A protein surface that mixes greasy side chains with flexible, positively charged ones poses an awkward problem: a binder must cover the nonpolar groups without stranding charges or hydrogen-bonding groups away from water. The target here, a TfoX/Sxy family protein from Alphaproteobacteria, presents such a surface to a nanobody. All structures and outcomes below are computed, so they are plausible predictions that no measurement has confirmed.

Target sequence: MSKQKEVPEHVARLRLIAAAKDLEEKRMFGGHSFYRNGNMVCCASKTGMMARVGKEAEAEALKHPHALPFDRTGRRMGGMVDIALEGIKRDDDLLMWVERALAFVSTLPPKEPKKKKDKVA

Starting nanobody: EVQLVESGGGLVQPGGSLRLSCAASGFTFSEDLMSWVRQAPGKGLEWVATIGLHGDYIDYVDSVKGRFTISRDNAKKSLYLQMNSLRAEDTAVYYCAKIDMEQMLIDYRGQGTLVTVSS

Structure prediction before any mutation:
């Protein structure tokens, strides 16, 4: 199948930050996900970004503009914050979210799944 | 054990329609994000569509919007993909996938069902 769409602008910006922080990128579910030691740090989608900030930091993270609980799946995922494009318009804001998520994820043990998971374009 | 069994694939002319089904077992189907992914010959996996636990959240890859409809029936533990206005580029093996919502990765997928769109 011929691919004809360009990556969204916020994905390109996130890739630069991820490269600087040595994160591994995987393409998942119409989005771009970034990992540290097998643990998801954040994921960009067509409409914004999801950041894994952890349950203890979630309430403070939700005080930020354009940050909402992640509940697109029909139930809230504790420790996940969904940030609209408006909330990552500035590079400083985008970097802040990546750093918050990375701070949490860096406290987690490395994760090796018992079964290899498929990569999705 | 988790099992996902796809069916409904076949040969169809461009402009035609097919309805894919996926029978799920071995997990609480109603509590999981479900997706269709596909793999064209010689290509990597491509995400097609995702549906939330109650069917309220739905998203599609741009190339299938307006032509494909994902749905689920939690009582029957079944996932569906209605494919209309099929094109040659839709030719692929289609897989039903259970998503690891914490890691946003495919947790399990079935063996797939082949869809061939050809004149």
């Amino acid at each position: 199948m011929s691919k004809q769409k360009e990556v969204p602008e916020h994905v390109a910006r996130l890739r630069l930050i991820a490269a600087a922080k040595d994160l591994e990128e995987k393409r998942m579910f119409g989005g771009h996900s970034f990992y540290r030691n097998g643990n998801m740090v954040c994921c960009a989608s067509k409409t914004g970004m999801m950041a894994r900030v952890g349950k203890e930091a979630e309430a403070e993270a939700l005080k930020h503009p354009h940050a909402l609980p992640f509940d697109r799946t029909g139930r809230r995922m504790g420790g996940m914050v969904d940030i609209a494009l408006e909330g990552i318009k500035r590079d400083d804001d985008l970097l802040m979210w990546v750093e918050r998520a990375l701070a949490f994820v860096s406290t987690l043990p490395p994760k090796e799944p018992k079964k290899k998971k498929d990569k999705v374009a | 054990e988790v099992q996902l069994v796809e069916s409904g694939g076949g040969l169809v002319q461009p402009g035609g329609s097919l309805r894919l089904s996926c029978a799920a077992s071995g997990f609480t189907f109603s509590e999981d994000l479900m997706s269709w992914v596909r793999q064209a010959p010689g290509k990597g996996l491509e995400w097609v569509a995702t549906i939330g636990l109650h069917g309220d959240y739905i998203d599609y890859v741009d190339s299938v919007k307006g032509r494909f409809t994902i749905s689920r029936d939690n009582a029957k533990k079944s996932l569906y993909l209605q494919m209309n206005s099929l094109r040659a580029e839709d030719t692929a093996v289609y897989y039903c996938a259970k998503i690891d919502m914490e890691q946003m990765l495919i947790d399990y997928r079935g063996q797939g069902t082949l869809v061939t769109v050809s004149s």

Residues are numbered sequentially along each chain, without an antibody numbering scheme. At the start, the nanobody's CDR3 loop lies against target M28, F29, Y35, M40, R52 and M77, while CDR2 follows the target loop from R72 to R75. The framework also meets target F29, as well as K46 and the tail around D118 and V120. Each round mutates the best design so far, called the reference, and is judged against it.

## Round 1: position 104

Mutating M to W at position 104, in CDR3, makes the modelled interaction stronger. Methionine rests against target F29 and M40; tryptophan keeps both and also reaches target M50 and F70. Its broad ring probably fills this hydrophobic pocket more completely than a slender chain can. The variant becomes the reference.

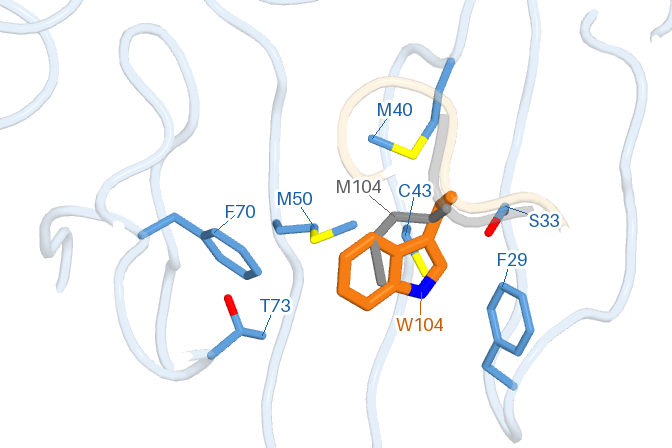
M to W at position 104, with the old side chain gray, the new one orange and target residues including F29, M40, M50 and F70 blue. Here and below, any dashes link polar atoms that lie close in one sampled model; a bond that most other predictions lack is treated as absent in the text.

## Round 2: position 104

With W to F at position 104, the modelled interaction gets weaker. The variant cannot be placed reliably on the target, so the fate of tryptophan's pocket contacts is unknown. A smaller ring may fill the space less well. Binder W104 stays.

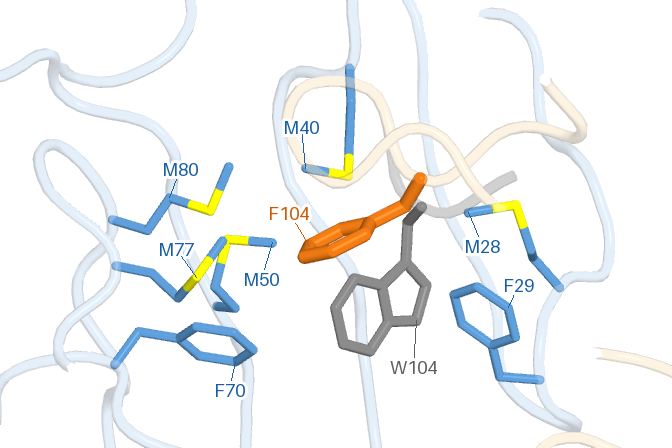
W to F at position 104, shown with target F29, M40, M50 and F70.

## Round 3: positions 102 and 104

Combining E to M at position 102 with W to L at position 104 weakens the modelled interaction greatly. These CDR3 mutations remove both the charge that pairs with target R52 and the ring that occupies the pocket. No dependable complex emerges, and the cost cannot be divided between them. Neither is kept.

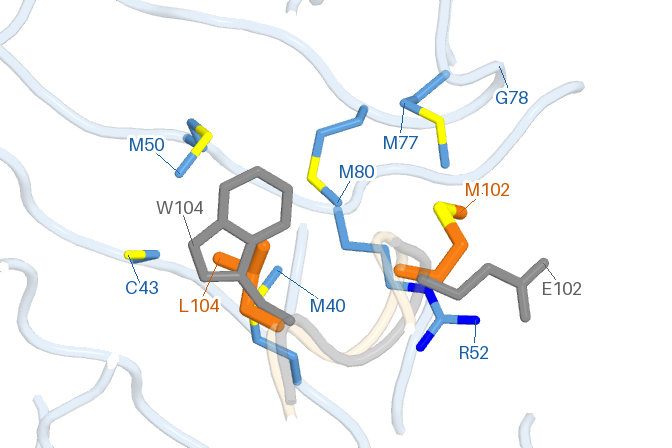
E to M at position 102 and W to L at position 104, near target M40, M50, R52 and M77.

## Round 4: position 108

Changing Y to L at position 108, at the end of CDR3, leaves the modelled interaction about the same. Tyrosine only grazes target K119, and leucine finds no lasting partner, suggesting that the ring contributes little. A backbone hydrogen bond from binder E31 to target R75 also disappears. The reference is unchanged.

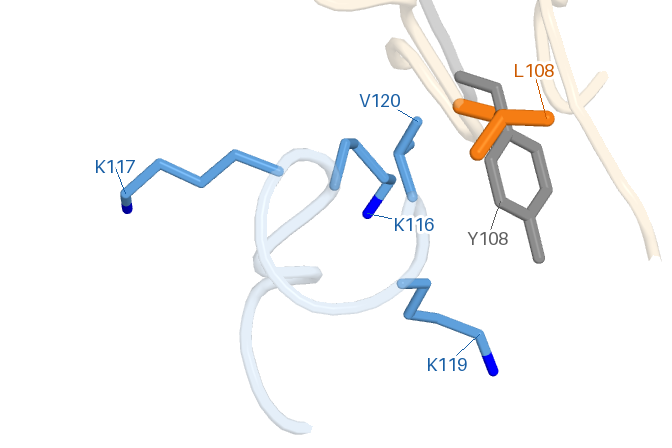
Y to L at position 108, beside target K116, K117, K119 and V120.

## Round 5: positions 33 and 103

After L to F at position 33 and Q to S at position 103, the modelled interaction is much weaker. In the reference, CDR1 residue L33 touches target T73, while CDR3 residue Q103 hydrogen-bonds with target Y35, N39 and the backbone of M40. Serine may be too short to sustain that network, but the variant has no trustworthy placement and the bulkier phenylalanine could also be responsible. Both mutations are dropped.

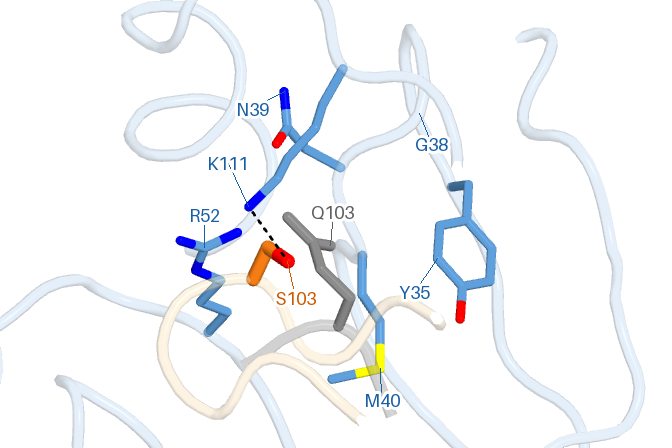
Q to S at position 103, with target Y35, N39, M40 and K111.

## Round 6: position 108

The mutation Y to P at position 108 sharply weakens the modelled interaction. The complex is too uncertain to read, but losing a glancing contact with target K119 is an unlikely cause, since leucine is tolerated here. Proline restricts the backbone and removes its amide hydrogen, which may distort the base of CDR3. The reference stands.

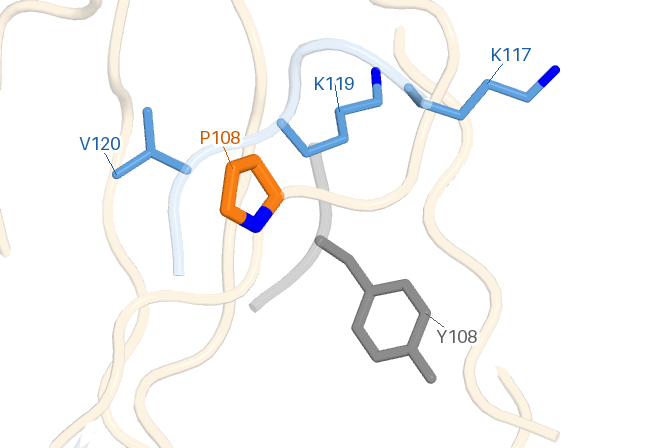
Y to P at position 108, near target K117, K119 and V120.

## Round 7: positions 53 and 101

Together, L to N at position 53 and M to V at position 101 make little difference to the modelled interaction. In CDR2, asparagine shifts a backbone hydrogen bond from target T73 to R72 and adds bonds to the backbone of T73 and G74. In CDR3, valine retains target M77 and gains F70 and T73. Losses elsewhere, including binder L105 against target Y35, may offset these gains. The pair is not carried forward.

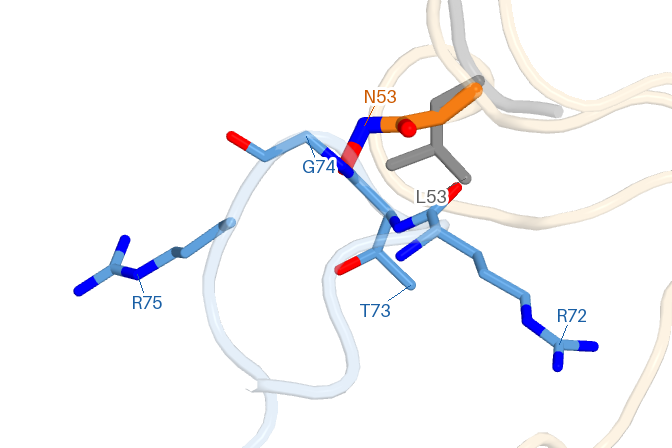
L to N at position 53, alongside target R72, T73, G74 and R75.

## Round 8: positions 102 and 108

With E to Y at position 102 and Y to D at position 108, the modelled interaction gets stronger. Binder Y102 trades a salt bridge with target R52 for packing against R52, M77, G78 and M80, plus a hydrogen bond to the G78 backbone. Binder D108 replaces a marginal contact with a salt bridge to target K114. A ring suits the methionine-rich patch and an acid suits the lysine-rich tail, so either or both may help. Both enter the reference.

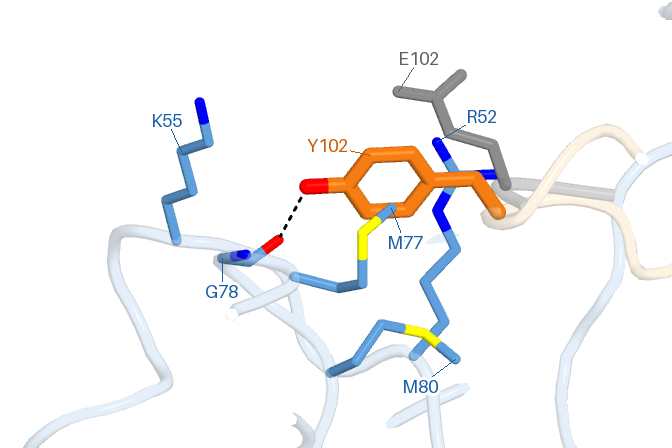
E to Y at position 102, among target R52, M77, G78 and M80.

## Round 9: position 53

Mutating L to Y at position 53 makes the modelled interaction far weaker. Tyrosine preserves the backbone hydrogen bond with target T73 and still lies against G74 and R75, although binder E31 loses its bond to target R75. These modest changes do not explain so large a penalty. Leucine is retained.

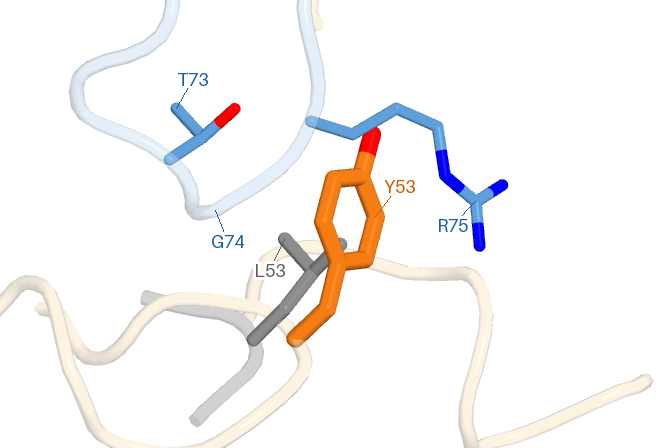
L to Y at position 53, next to target T73, G74 and R75.

## Round 10: position 106

The change from I to L at position 106, in CDR3, weakens the modelled interaction. Isoleucine lightly brushes target F29, whereas leucine settles against target V120. The two differ only in branching, so local shape may matter, but the contacts offer no clear cause. The reference keeps isoleucine.

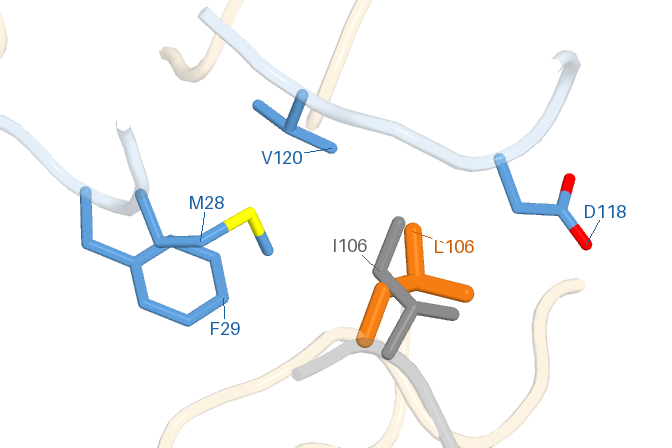
I to L at position 106, with target M28, F29, D118 and V120.

## Round 11: positions 57 and 101

When Y to F at position 57 accompanies M to V at position 101, the modelled interaction gets weaker. CDR2 residue 57 loses its hydroxyl and shifts from target T73 to R72, while valine adds target T73 to the existing M77 contact. Binder E31 also loses its bond to target R75. Valine appeared in the neutral pair of round 7, but with a different partner and reference, so neither mutation can be singled out. Both are set aside.

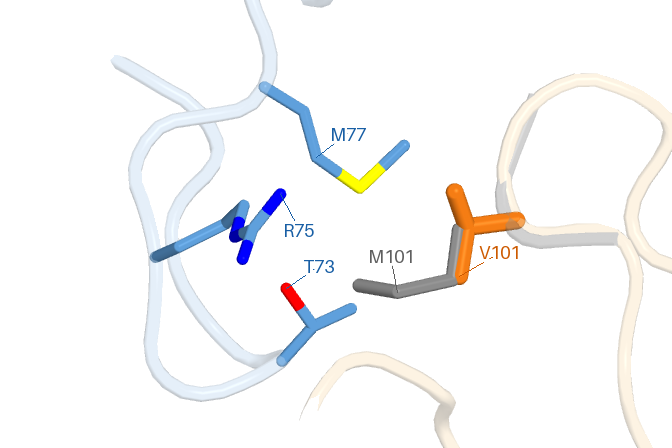
M to V at position 101, near target T73, R75 and M77.

## Round 12: positions 53 and 108

Pairing L to R at position 53 with D to E at position 108 gives a much weaker modelled interaction. Arginine loses the backbone hydrogen bond with target T73 and brings a positive charge close to target R75. Glutamate, though still acidic, fails to hold the salt bridge with target K114. Repulsion and the lost ion pair could both contribute, and neither mutation is adopted.

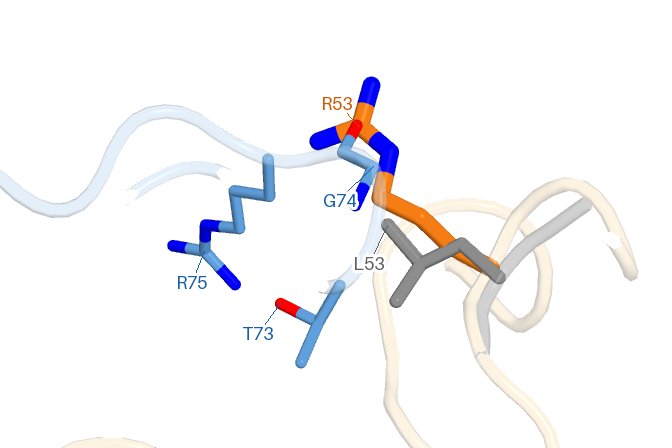
L to R at position 53, beside target T73, G74 and R75.

## Round 13: position 105

Following L to Y at position 105, in CDR3, the modelled interaction weakens. Leucine sits against target Y35, while tyrosine meets target M28 instead, and the neighbouring binder W104 loses touch with target F70. The larger side chain may disturb how the loop sits in the pocket. Leucine remains.

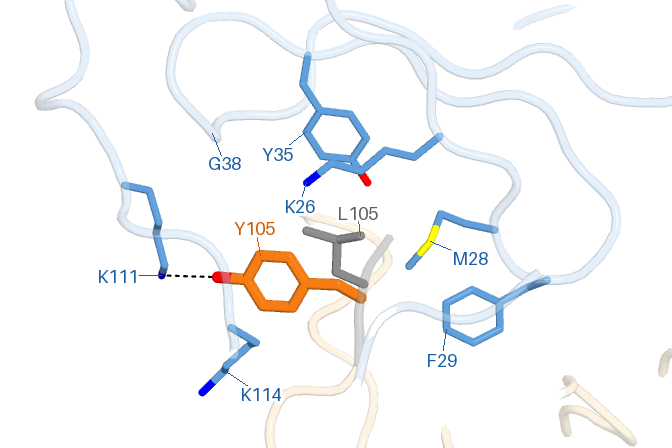
L to Y at position 105, shown with target K26, M28, F29 and Y35.

## Round 14: position 102

Changing Y to V at position 102 makes the modelled interaction weaker. Valine only skims target M40, R52, M77 and M80, and the hydrogen bond to the target G78 backbone is gone. Tyrosine's reach and hydroxyl therefore appear useful, although this comparison does not establish its share of the gain in round 8. Binder Y102 is kept.

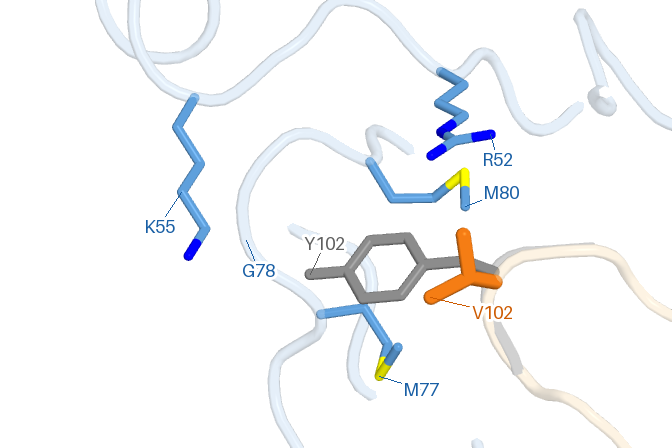
Y to V at position 102, with target R52, M77, G78 and M80.

## Round 15: position 104

Applied to the present reference, W to F at position 104 again weakens the modelled interaction. This time the contacts can be read: phenylalanine retains target F29, M40, M50 and F70 and adds C43 and M80, but loses T73 and a backbone hydrogen bond to Y35. Binder E31 and L53 also let go of target R75. Touching additional pocket residues apparently does not replace tryptophan's fit, and the reference is unchanged.

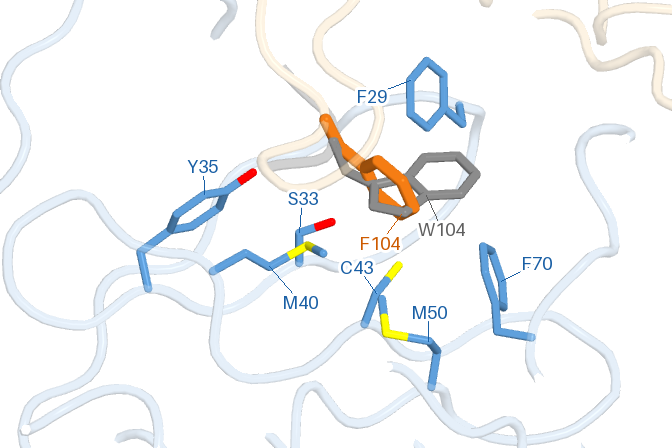
W to F at position 104, among target F29, Y35, M40, C43, M50 and F70.

## Round 16: positions 52 and 104

With G to L at position 52 and W to V at position 104, the modelled interaction becomes far weaker. No reliable binding arrangement is found. Valine is probably too small for the pocket, while leucine may crowd CDR2 where glycine just reaches target T73. Their effects cannot be separated, and both are discarded.

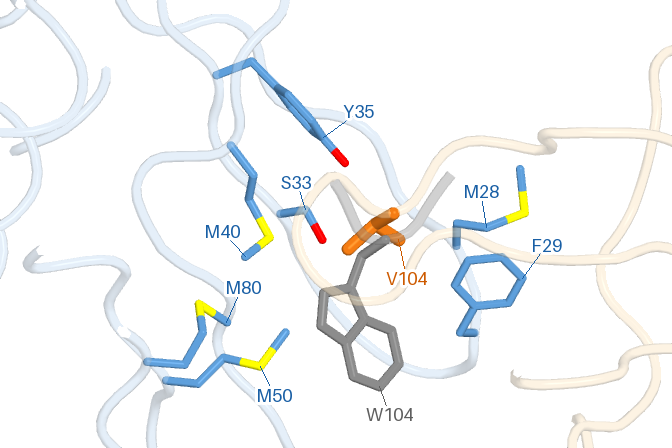
W to V at position 104, with the variant laid onto the earlier design's pose near target F29, M40, M50 and M80.

## Round 17: positions 53 and 103

Introducing L to D at position 53 and Q to D at position 103 greatly weakens the modelled interaction. The variant's placement is uncertain. Aspartate offers neither leucine's nonpolar surface for target G74 and R75 nor glutamine's reach and hydrogen-bond donor near target N39 and M40. A basic target, it seems, does not welcome acids everywhere. Neither mutation is retained.

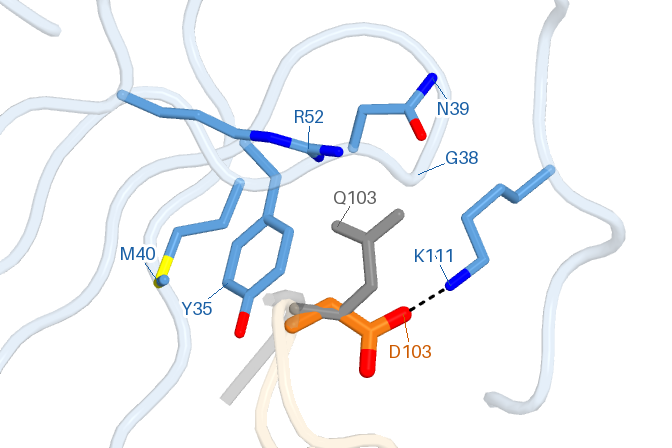
Q to D at position 103, near target Y35, N39, M40 and R52.

## Round 18: position 53

The mutation L to W at position 53 leaves the modelled interaction much weaker. Tryptophan keeps leucine's contacts with target T73, G74 and R75, but binder H54 loses a hydrogen bond to the target G74 backbone and binder Y102 no longer presses against target G78. Taken with tyrosine and arginine, this suggests that bulk is poorly accommodated here. The reference stands.

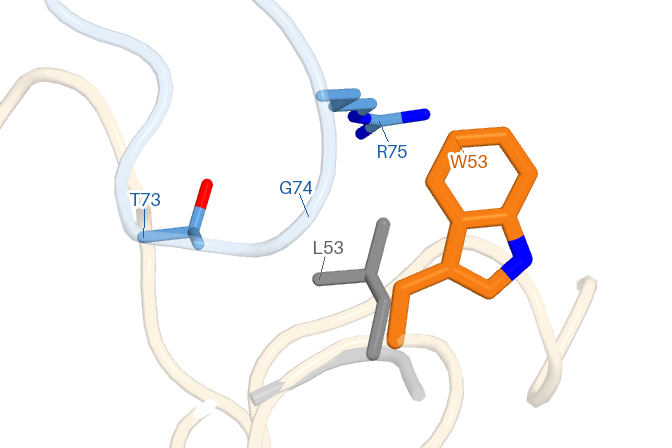
L to W at position 53, alongside target T73, G74 and R75.

## Round 19: position 50

Mutating T to M at position 50, in CDR2, strengthens the modelled interaction. Threonine scarcely reaches target F29, whereas the longer, nonpolar methionine lies against its ring and probably helps bury it. Binder L45 also gains contact with target V120, and binder Y57 now touches and hydrogen-bonds with target R72. The mutation joins the reference.

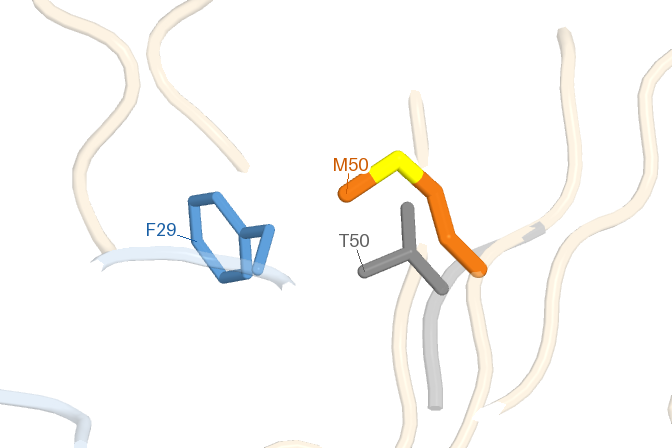
T to M at position 50, beside target F29.

## What the target asks of a binder

The best design is the round 19 variant, which carries T to M at position 50, E to Y at position 102, M to W at position 104 and Y to D at position 108. Its modelled interaction is far stronger than that of the starting nanobody, although confidence in the predicted interface is only moderate.

Final sequence: EVQLVESGGGLVQPGGSLRLSCAASGFTFSEDLMSWVRQAPGKGLEWVAMIGLHGDYIDYVDSVKGRFTISRDNAKKSLYLQMNSLRAEDTAVYYCAKIDMYQWLIDDRGQGTLVTVSS

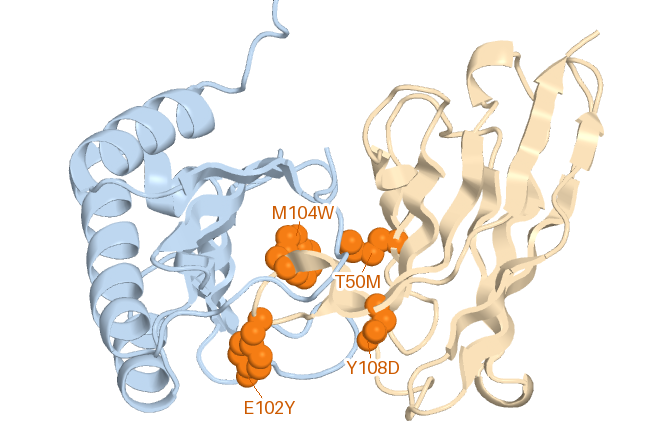
The whole final complex, with the target pale blue, the binder pale orange and side chains that differ from the start as orange spheres.

The predictions favor a well-filled hydrophobic center. Binder W104 occupies the pocket formed by target F29, M40, M50 and F70, and is preferred to both methionine and phenylalanine. Binder W47, M50, I99 and I106 gather around target F29, while binder L105 covers target M28 and Y35.

Around that center, they favor side chains that combine reach with well-placed polar groups. Binder Y102 spans target R52 and M77 and bonds to the G78 backbone, and binder Q103 links to target Y35, N39 and M40. CDR2 follows the target's R72 to R75 loop, with a medium-sized, uncharged residue at binder position 53. An aspartate near the end of CDR3 appears to suit target K114, although binder D107 supplies that salt bridge in the final model in place of D108.

The predictions disfavor smaller residues at binder position 104, valine at 102, large rings at 53, tyrosine at 105, leucine at 106 and proline at 108. Charges at position 53 and shorter side chains at 103 also look best avoided, though that evidence comes only from paired mutations.